The target is a bacterial protein containing a NifU N-terminal domain, from the NIF system for iron-sulfur cluster assembly. The sequence used here may be just one domain of it.

Target sequence: MHEAIRTYYQKLLKTGFEYTGEIKNASIFLKTFGAVSPVCGSPDDFLFLYIQVDNNRISDIKYQCITDPTTNVAIEVLCSLVKGKTLEEASLLKADAFNQFLGCEDELMQEKAEFLLEFLKEEVLRYKTQTK

Starting antibody Fv: VH: DVQLQESGPSLVKPSQTLSLTCSVTGDSKSMSYSSWIRKFPGNRLEYMGFVSRYGYTNYNPSLKSRISITRDTSKNQYYLDLNSVTTEDTATYYCANIRKGYWGQGTLVTVSA VL: DIVLTQSPATLSVTPGNSVSLSCRASQSVDHYLHWYQQKSHESPRLLIKYASLLHSGIPSRFSGSGSGTDFTLSINSVETEDFGMYFCQQSDRSPLTFGGGTKLEIK

Predicted structure:
């Protein structure tokens, strides 16, 4: 684990994971687990991501997970990057935004970021087709 | 573009281990894991399991005692071992990345004495 | 395990007409239902992700709808290359499961 990622994880342990939780009747719900996703570190790991959309913007975002520390950092960074953005802005994010946020370049973090961003983009597209 | 190709024996005797290889070519970095799926006579498809690029595995509980899925990232290859086969294991075996929609052509394996 | 029941088992259609294929799940799978096409001697081809999202490179005459337990794949103006088997597949929970398939054949 890159030192910058470990430092951010230690910060989360001290201050709390800001985006943990759930949203009832979320506008967008992402679900994945180790049986179907490389983002999860082991077969029993999971990620549930809840997104509230108001006026084409992500007004709230929460998650529940059991994952490795690197993945947990990736999820927290994703939430920080997309909260308050329009759905279009969120769908255009690139994995290098995670590097800029963390102040490092890490291949494993990039791989997790690419997966999370692609999965988010697919779910946003599905959501848009349902709402118009 | 990613291409997947299964290889291995087409005939295996009962009680032996069925061993198959999945070779990945093209943009192999876009492939974070590989799954094995089999299609029985009569068009029934069964998910067998996967291994991630980092060595994490998940197996269908129906196969858990007999199955092993492994990888060699330096060769871009994934492997299926299915122990103690019976004639009921006769099927076409596919390697795939189900989420991305990448599938191999499949290889028919017959289990017969 | 989640059982996916596809109907009809066989559907005969004249090219140019439209069809709908059904997939019913034994429990809710939310929108984690996907559709595949498989022609004779070919590998499965992903058509629809997440009930309704058209996969890259798939013609727009294919569409999907539904959520929860009832799902539909629609083909508008069937072409001769569309004949073959169609499978639904769920990814809501482990193990991943497939439907028994619908054969689309020329009338």

The site combines a helical stretch from E107 to T129, a strand from F29 to F33, and a loop region from G34 to P43. Binder residues carry the prefix H: for the heavy chain or L: for the light chain, and target residues have no prefix. Numbering is sequential along each chain and follows no antibody scheme.

All structures and binding effects described here are computed, not measured. Each variant is built on and compared with the template, meaning the best design so far.

## Variant 1: CDR-L2

Problem: Does L:L53→S leave predicted binding unchanged?

Solution: No, it falls sharply. In the template, L:L53 lies against E122 and L125 on the target helix. Serine is small and polar, so it probably cannot replace that nonpolar contact, though the variant has no reliable pose in which to check this. The template stays.

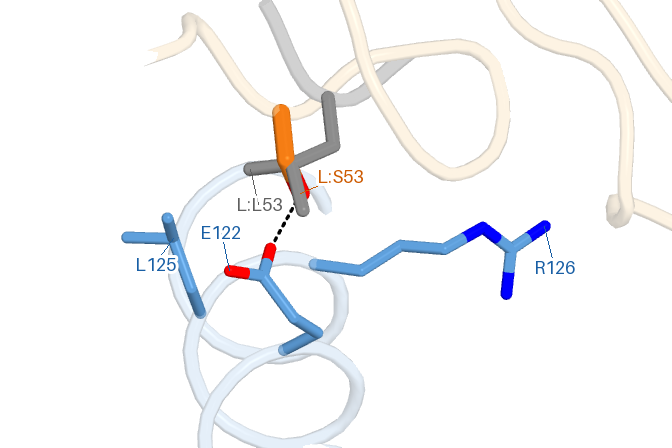
L:L53→S beside E122, L125 and R126, with the old side chain gray, the new one orange and target residues blue. Dashes in these pictures mark polar contacts in a single prediction; the text counts only contacts that most of the models share.

## Variant 2: CDR-L2

Problem: How would binding shift if the binder took on L:L53→T?

Solution: It is predicted to weaken. Threonine still touches L125 but loses E122, and nearby L:Y50 loses its contact with F119. New packing of H:S32 and H:Y33 on F115, and of H:S52 on P38, does not make up the difference. Threonine's methyl group may preserve part of leucine's role, which would explain a milder loss than with serine. Leucine is retained.

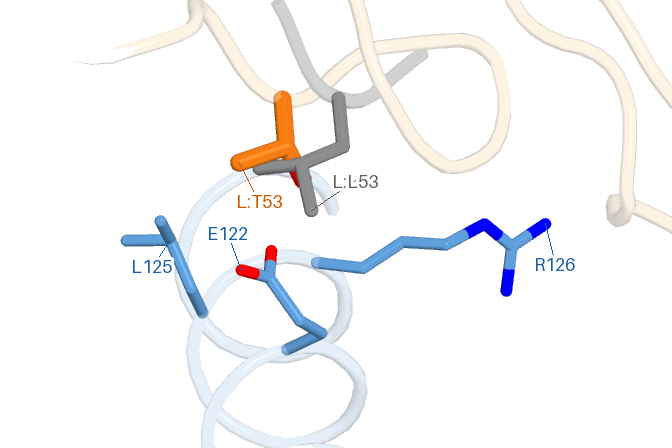
L:L53→T with target residues E122, L125 and R126.

## Variant 3: CDR-H2 and CDR-H3

Problem: Say we engineer H:F50→S/H:R99→L into the binder. Gain, loss, or no real change?

Solution: No real change is predicted. H:F50 rests on A35, which serine only grazes. H:R99 lies against F115 and forms a salt bridge with E122, while leucine gives up the bridge, keeps F115 and adds V36. Elsewhere, L:Y32 gains a hydrogen bond to E123 and L:L96 meets A35. Gains and losses may cancel, but the two substitutions cannot be judged separately. Neither is carried forward.

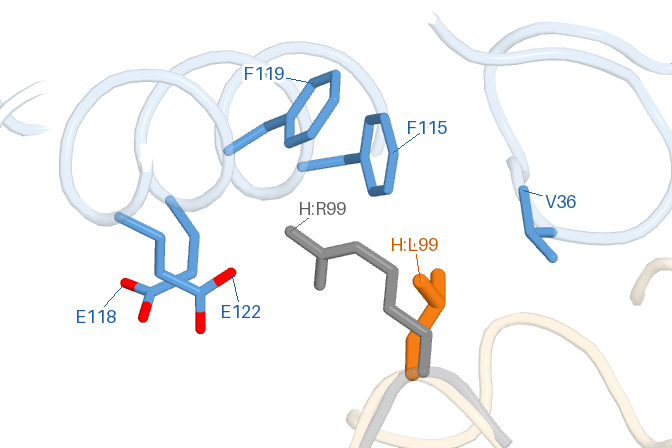
H:R99→L with target residues V36, F115, E118, F119 and E122.

## Variant 4: CDR-L3

Problem: Is the L:S94→T variant expected to bind more strongly than the template?

Solution: No, the prediction is weaker binding. L:S94 sits against F33 at the end of the target strand. Threonine keeps the hydroxyl but adds a methyl group close to the backbone, which may crowd this spot. No dependable pose emerges to confirm that, and serine stays.

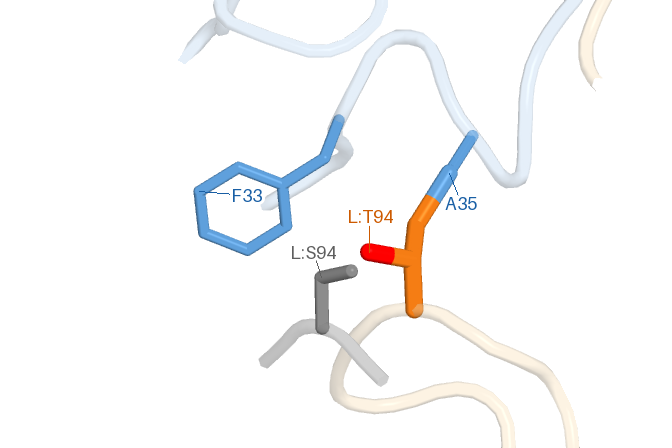
L:S94→T with target residues F33 and A35.

## Variant 5: CDR-L1 and CDR-L2

Problem: Does L:H31→D/L:Y50→K leave predicted binding unchanged?

Solution: No, it drops steeply. In the template, L:H31 both packs against and hydrogen-bonds to E123 and R126, while L:Y50 covers F119 and E122. The variant replaces both rings with charged side chains, and its position on the target becomes uncertain. Lost ring packing is a plausible cause, but this pair alone cannot show which substitution is responsible. Both are discarded.

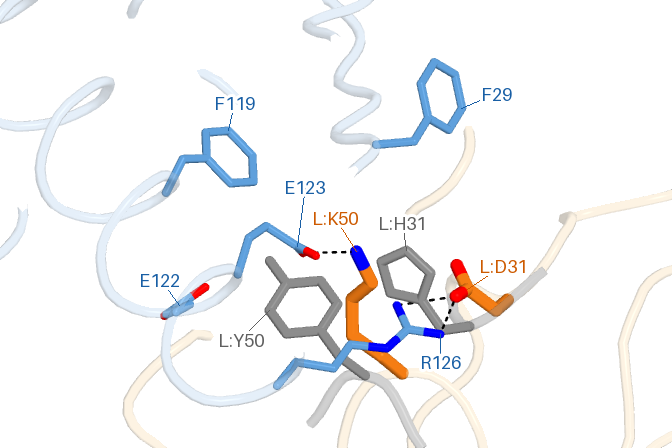
L:H31→D/L:Y50→K with target residues F29, F119, E122, E123 and R126.

## Variant 6: CDR-L1

Problem: How would binding shift if the binder took on L:H31→W?

Solution: It would likely weaken a great deal, according to the prediction. Histidine's compact ring can both donate and accept hydrogen bonds, which suits the oppositely charged E123 and R126. Tryptophan is bulkier and its ring nitrogen only donates, so an aromatic ring alone appears insufficient. The model cannot place this variant with confidence, and histidine remains.

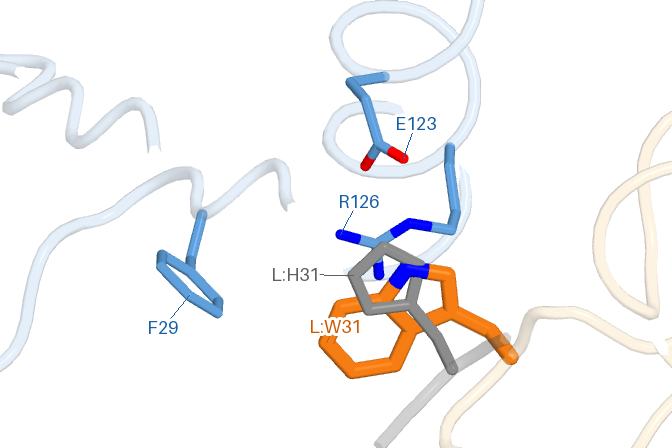
L:H31→W with target residues F29, E123 and R126.

## Variant 7: CDR-L2

Problem: Say we introduce L:L53→R. Gain, loss, or no real change?

Solution: A large predicted loss. Arginine could in principle pair with E122, but no trustworthy pose supports such a bridge. It replaces leucine's compact nonpolar surface with a long, charged side chain, probably a poor partner for L125. The template is unchanged.

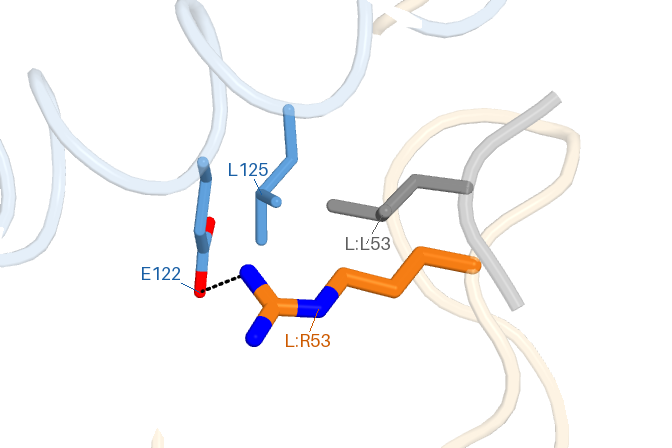
L:L53→R with target residues E122 and L125.

## Variant 8: CDR-H2

Problem: Is the H:F50→V variant predicted to be a stronger binder than the template?

Solution: No, weaker. Valine is hydrophobic but may be too short, or wrongly shaped, to reproduce phenylalanine's contact with A35, and the resulting pose is uncertain. The even smaller serine was tolerated in variant 3, so size need not be the whole explanation, although H:R99→L may have compensated there. Phenylalanine is kept.

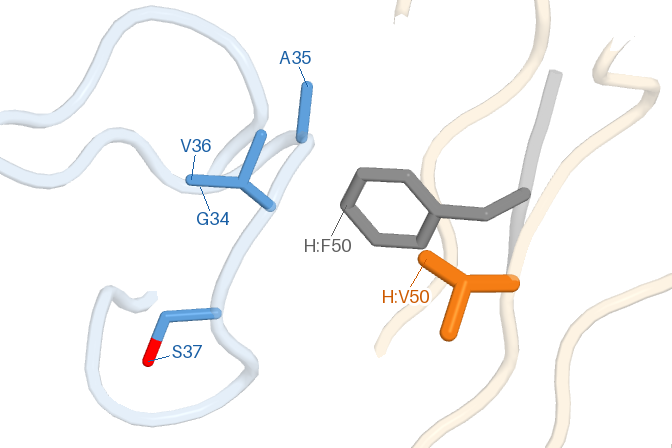
H:F50→V with target residues G34, A35, V36 and S37.

## Variant 9: CDR-L3

Problem: Does L:S94→L leave predicted binding unchanged?

Solution: No, it goes down by a wide margin. Leucine might seem a natural partner for F33, which L:S94 touches, yet no convincing complex results. Threonine hurts and the larger leucine hurts more, suggesting that there is little spare room here. The substitution is dropped.

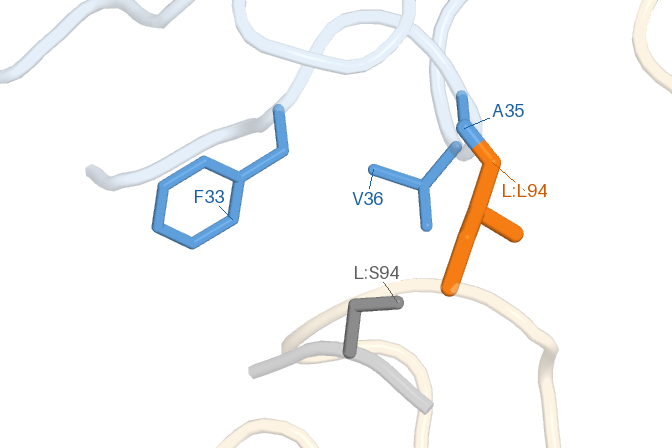
L:S94→L with target residues F33, A35 and V36.

## Variant 10: CDR-L3

Problem: How would binding shift if the binder took on L:R93→F?

Solution: Predicted binding stays about the same. L:R93 lies close to K31, another positive charge. Phenylalanine removes that pairing but only brushes V36. The repulsion may cost little to begin with, and the ring finds little to pack against. The template keeps arginine.

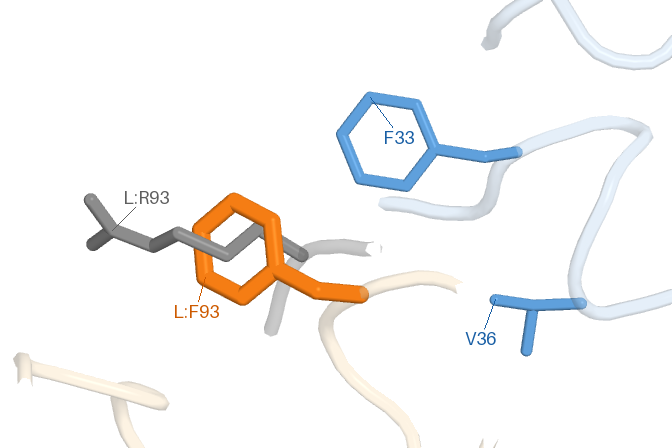
L:R93→F with target residues F33 and V36.

## Variant 11: CDR-L1

Problem: Say we make L:H31→D on its own. Gain, loss, or no real change?

Solution: A heavy loss is predicted, again without a reliable pose. Aspartate could attract R126, but it also brings a negative charge near E123 and lacks histidine's ring. This substitution is enough to produce a loss like that of variant 5, leaving the effect of L:Y50→K unknown. With tryptophan also faring badly, histidine's combination of size and hydrogen bonding seems to matter, and it stays.

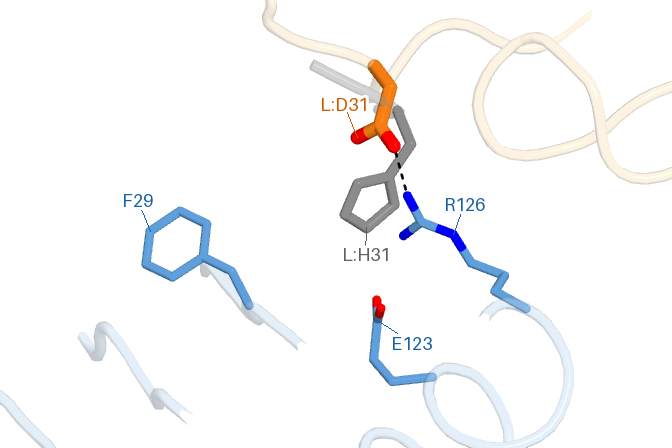
L:H31→D with target residues F29, E123 and R126.

## Variant 12: CDR-L2

Problem: Is the L:L53→H variant expected to bind more strongly than the template?

Solution: No, it is predicted to be much weaker. Histidine is roughly leucine's size but flat and polar, and the model finds no settled placement for the variant. Every replacement tried here is more polar than leucine and does worse, which points to a need for nonpolar packing against L125 and the stem of E122. Leucine remains.

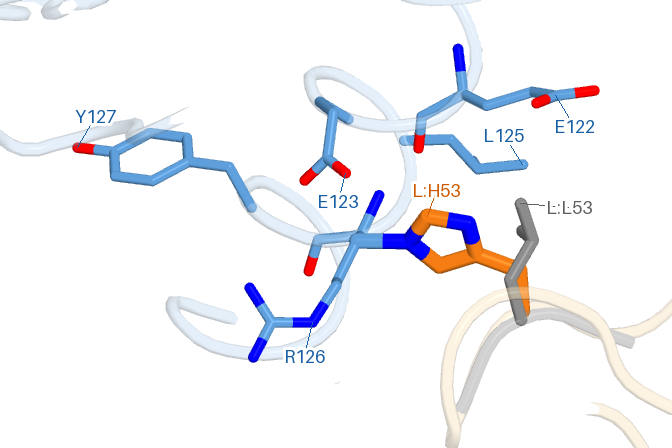
L:L53→H with target residues E122, E123, L125, R126 and Y127.

## Variant 13: Light-chain framework

Problem: Does L:K49→R leave predicted binding unchanged?

Solution: No, it rises greatly. Both lysine and arginine form a salt bridge with E122, but arginine's broad guanidinium group may engage the carboxylate with better geometry. Elsewhere, L:L53 gains packing on R126, H:Y56 meets P38, and H:Y54 hydrogen-bonds to the backbone of E107. These additions in both chains suggest that the whole Fv settles slightly differently. This variant becomes the template.

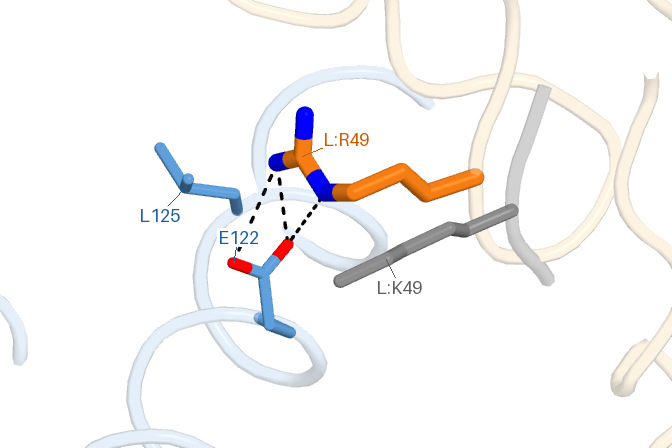
L:K49→R with target residues E122 and L125.

## Variant 14: CDR-H1

Problem: How would binding shift if the binder took on H:S32→N?

Solution: It is predicted to strengthen a great deal. In the current template, H:S32 touches E111. The longer asparagine instead lies against F115 and hydrogen-bonds to E118, so its amide appears to suit this mixed aromatic and acidic patch.

E111 finds new hydrogen-bond partners in H:S52 and the backbone of H:R53, and H:S52 also packs against P38. In exchange, H:Y33 loses P38, H:Y56 loses S42, and H:Y54 loses its bond to the E107 backbone. The benefit may come from this rearrangement as much as from asparagine's own contacts. The new template carries L:K49→R/H:S32→N.

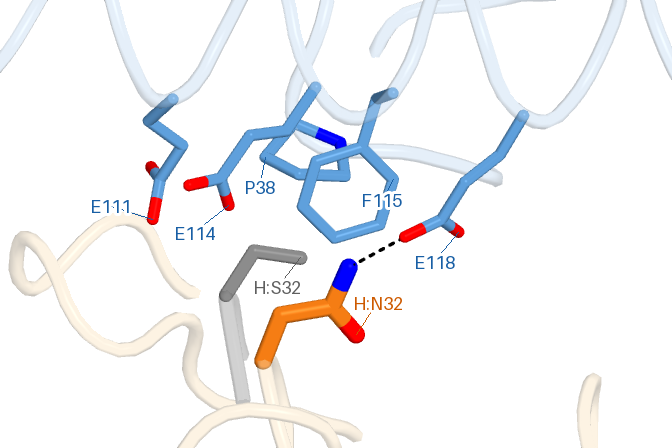
H:S32→N with target residues P38, E111, E114, F115 and E118.

## Variant 15: CDR-H3 and CDR-L3

Problem: Say we engineer H:R99→F/L:S94→G into the binder. Gain, loss, or no real change?

Solution: A predicted gain. In this template H:R99 rests on F119 and no longer bridges to E122. Phenylalanine contacts V36, F115 and F119, a nonpolar cluster well suited to an aromatic ring. L:S94 by now lies against A35, while glycine only skims A35 and V36, consistent with a position that has little room.

H:Y33 gains a hydrogen bond to the V36 backbone and L:L96 gains packing on V36. H:N32 loses its bond to E118, and H:Y54 loses packing on E111. Neither substitution is tested alone, so the credit belongs to the pair, and both are kept.

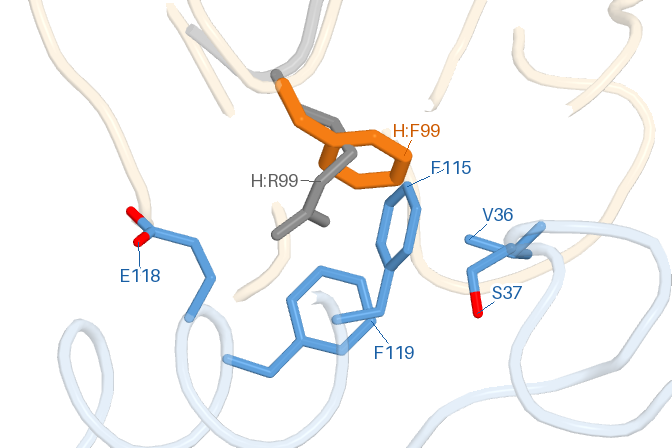
H:R99→F with target residues V36, S37, F115, E118 and F119.

## What the predictions favor

The best design overall is variant 15, carrying H:S32→N/H:R99→F/L:K49→R/L:S94→G. Its interface is modelled with confidence, and it is predicted to bind far better than the starting Fv.

Final sequences: VH: DVQLQESGPSLVKPSQTLSLTCSVTGDSKSMNYSSWIRKFPGNRLEYMGFVSRYGYTNYNPSLKSRISITRDTSKNQYYLDLNSVTTEDTATYYCANIFKGYWGQGTLVTVSA VL: DIVLTQSPATLSVTPGNSVSLSCRASQSVDHYLHWYQQKSHESPRLLIRYASLLHSGIPSRFSGSGSGTDFTLSINSVETEDFGMYFCQQSDRGPLTFGGGTKLEIK

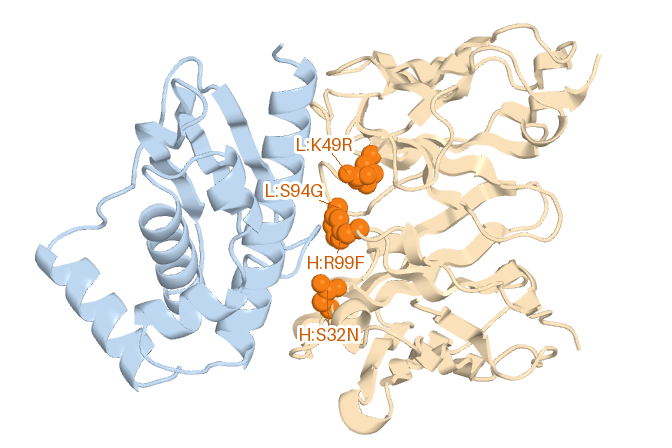
The final complex, with the target pale blue, the binder pale orange and side chains that differ from the start shown as orange spheres.

Along the target helix, the predictions favor arginine at L:49 to pair with E122, leucine at L:53 against L125 and R126, and histidine at L:31 to meet E123 and R126. Asparagine is preferred to serine at H:32, beside F115. The nonpolar cluster of V36, F115 and F119 accommodates phenylalanine at H:99, favored together with glycine at L:94.

On the target loop, the models support keeping H:F50 over V36, S37 and P38. Other contacts appear in the final model without being tested individually: H:Y33 and H:Y56 hydrogen-bond to the loop backbone, H:S52 and its neighbors hold E111, L:Y50 lies on E122, and L:D30, L:Y32 and L:D92 surround K31.

The predictions argue against polar or charged residues at L:53, aspartate or tryptophan at L:31, valine at H:50, and side chains larger than serine at L:94. Removing the like charge at L:93 with phenylalanine brings no expected benefit. Overall, they favor a binder that covers the target's nonpolar patches, offers well-fitted polar partners to its helical glutamates, and stays small where CDR-L3 approaches F33 and A35.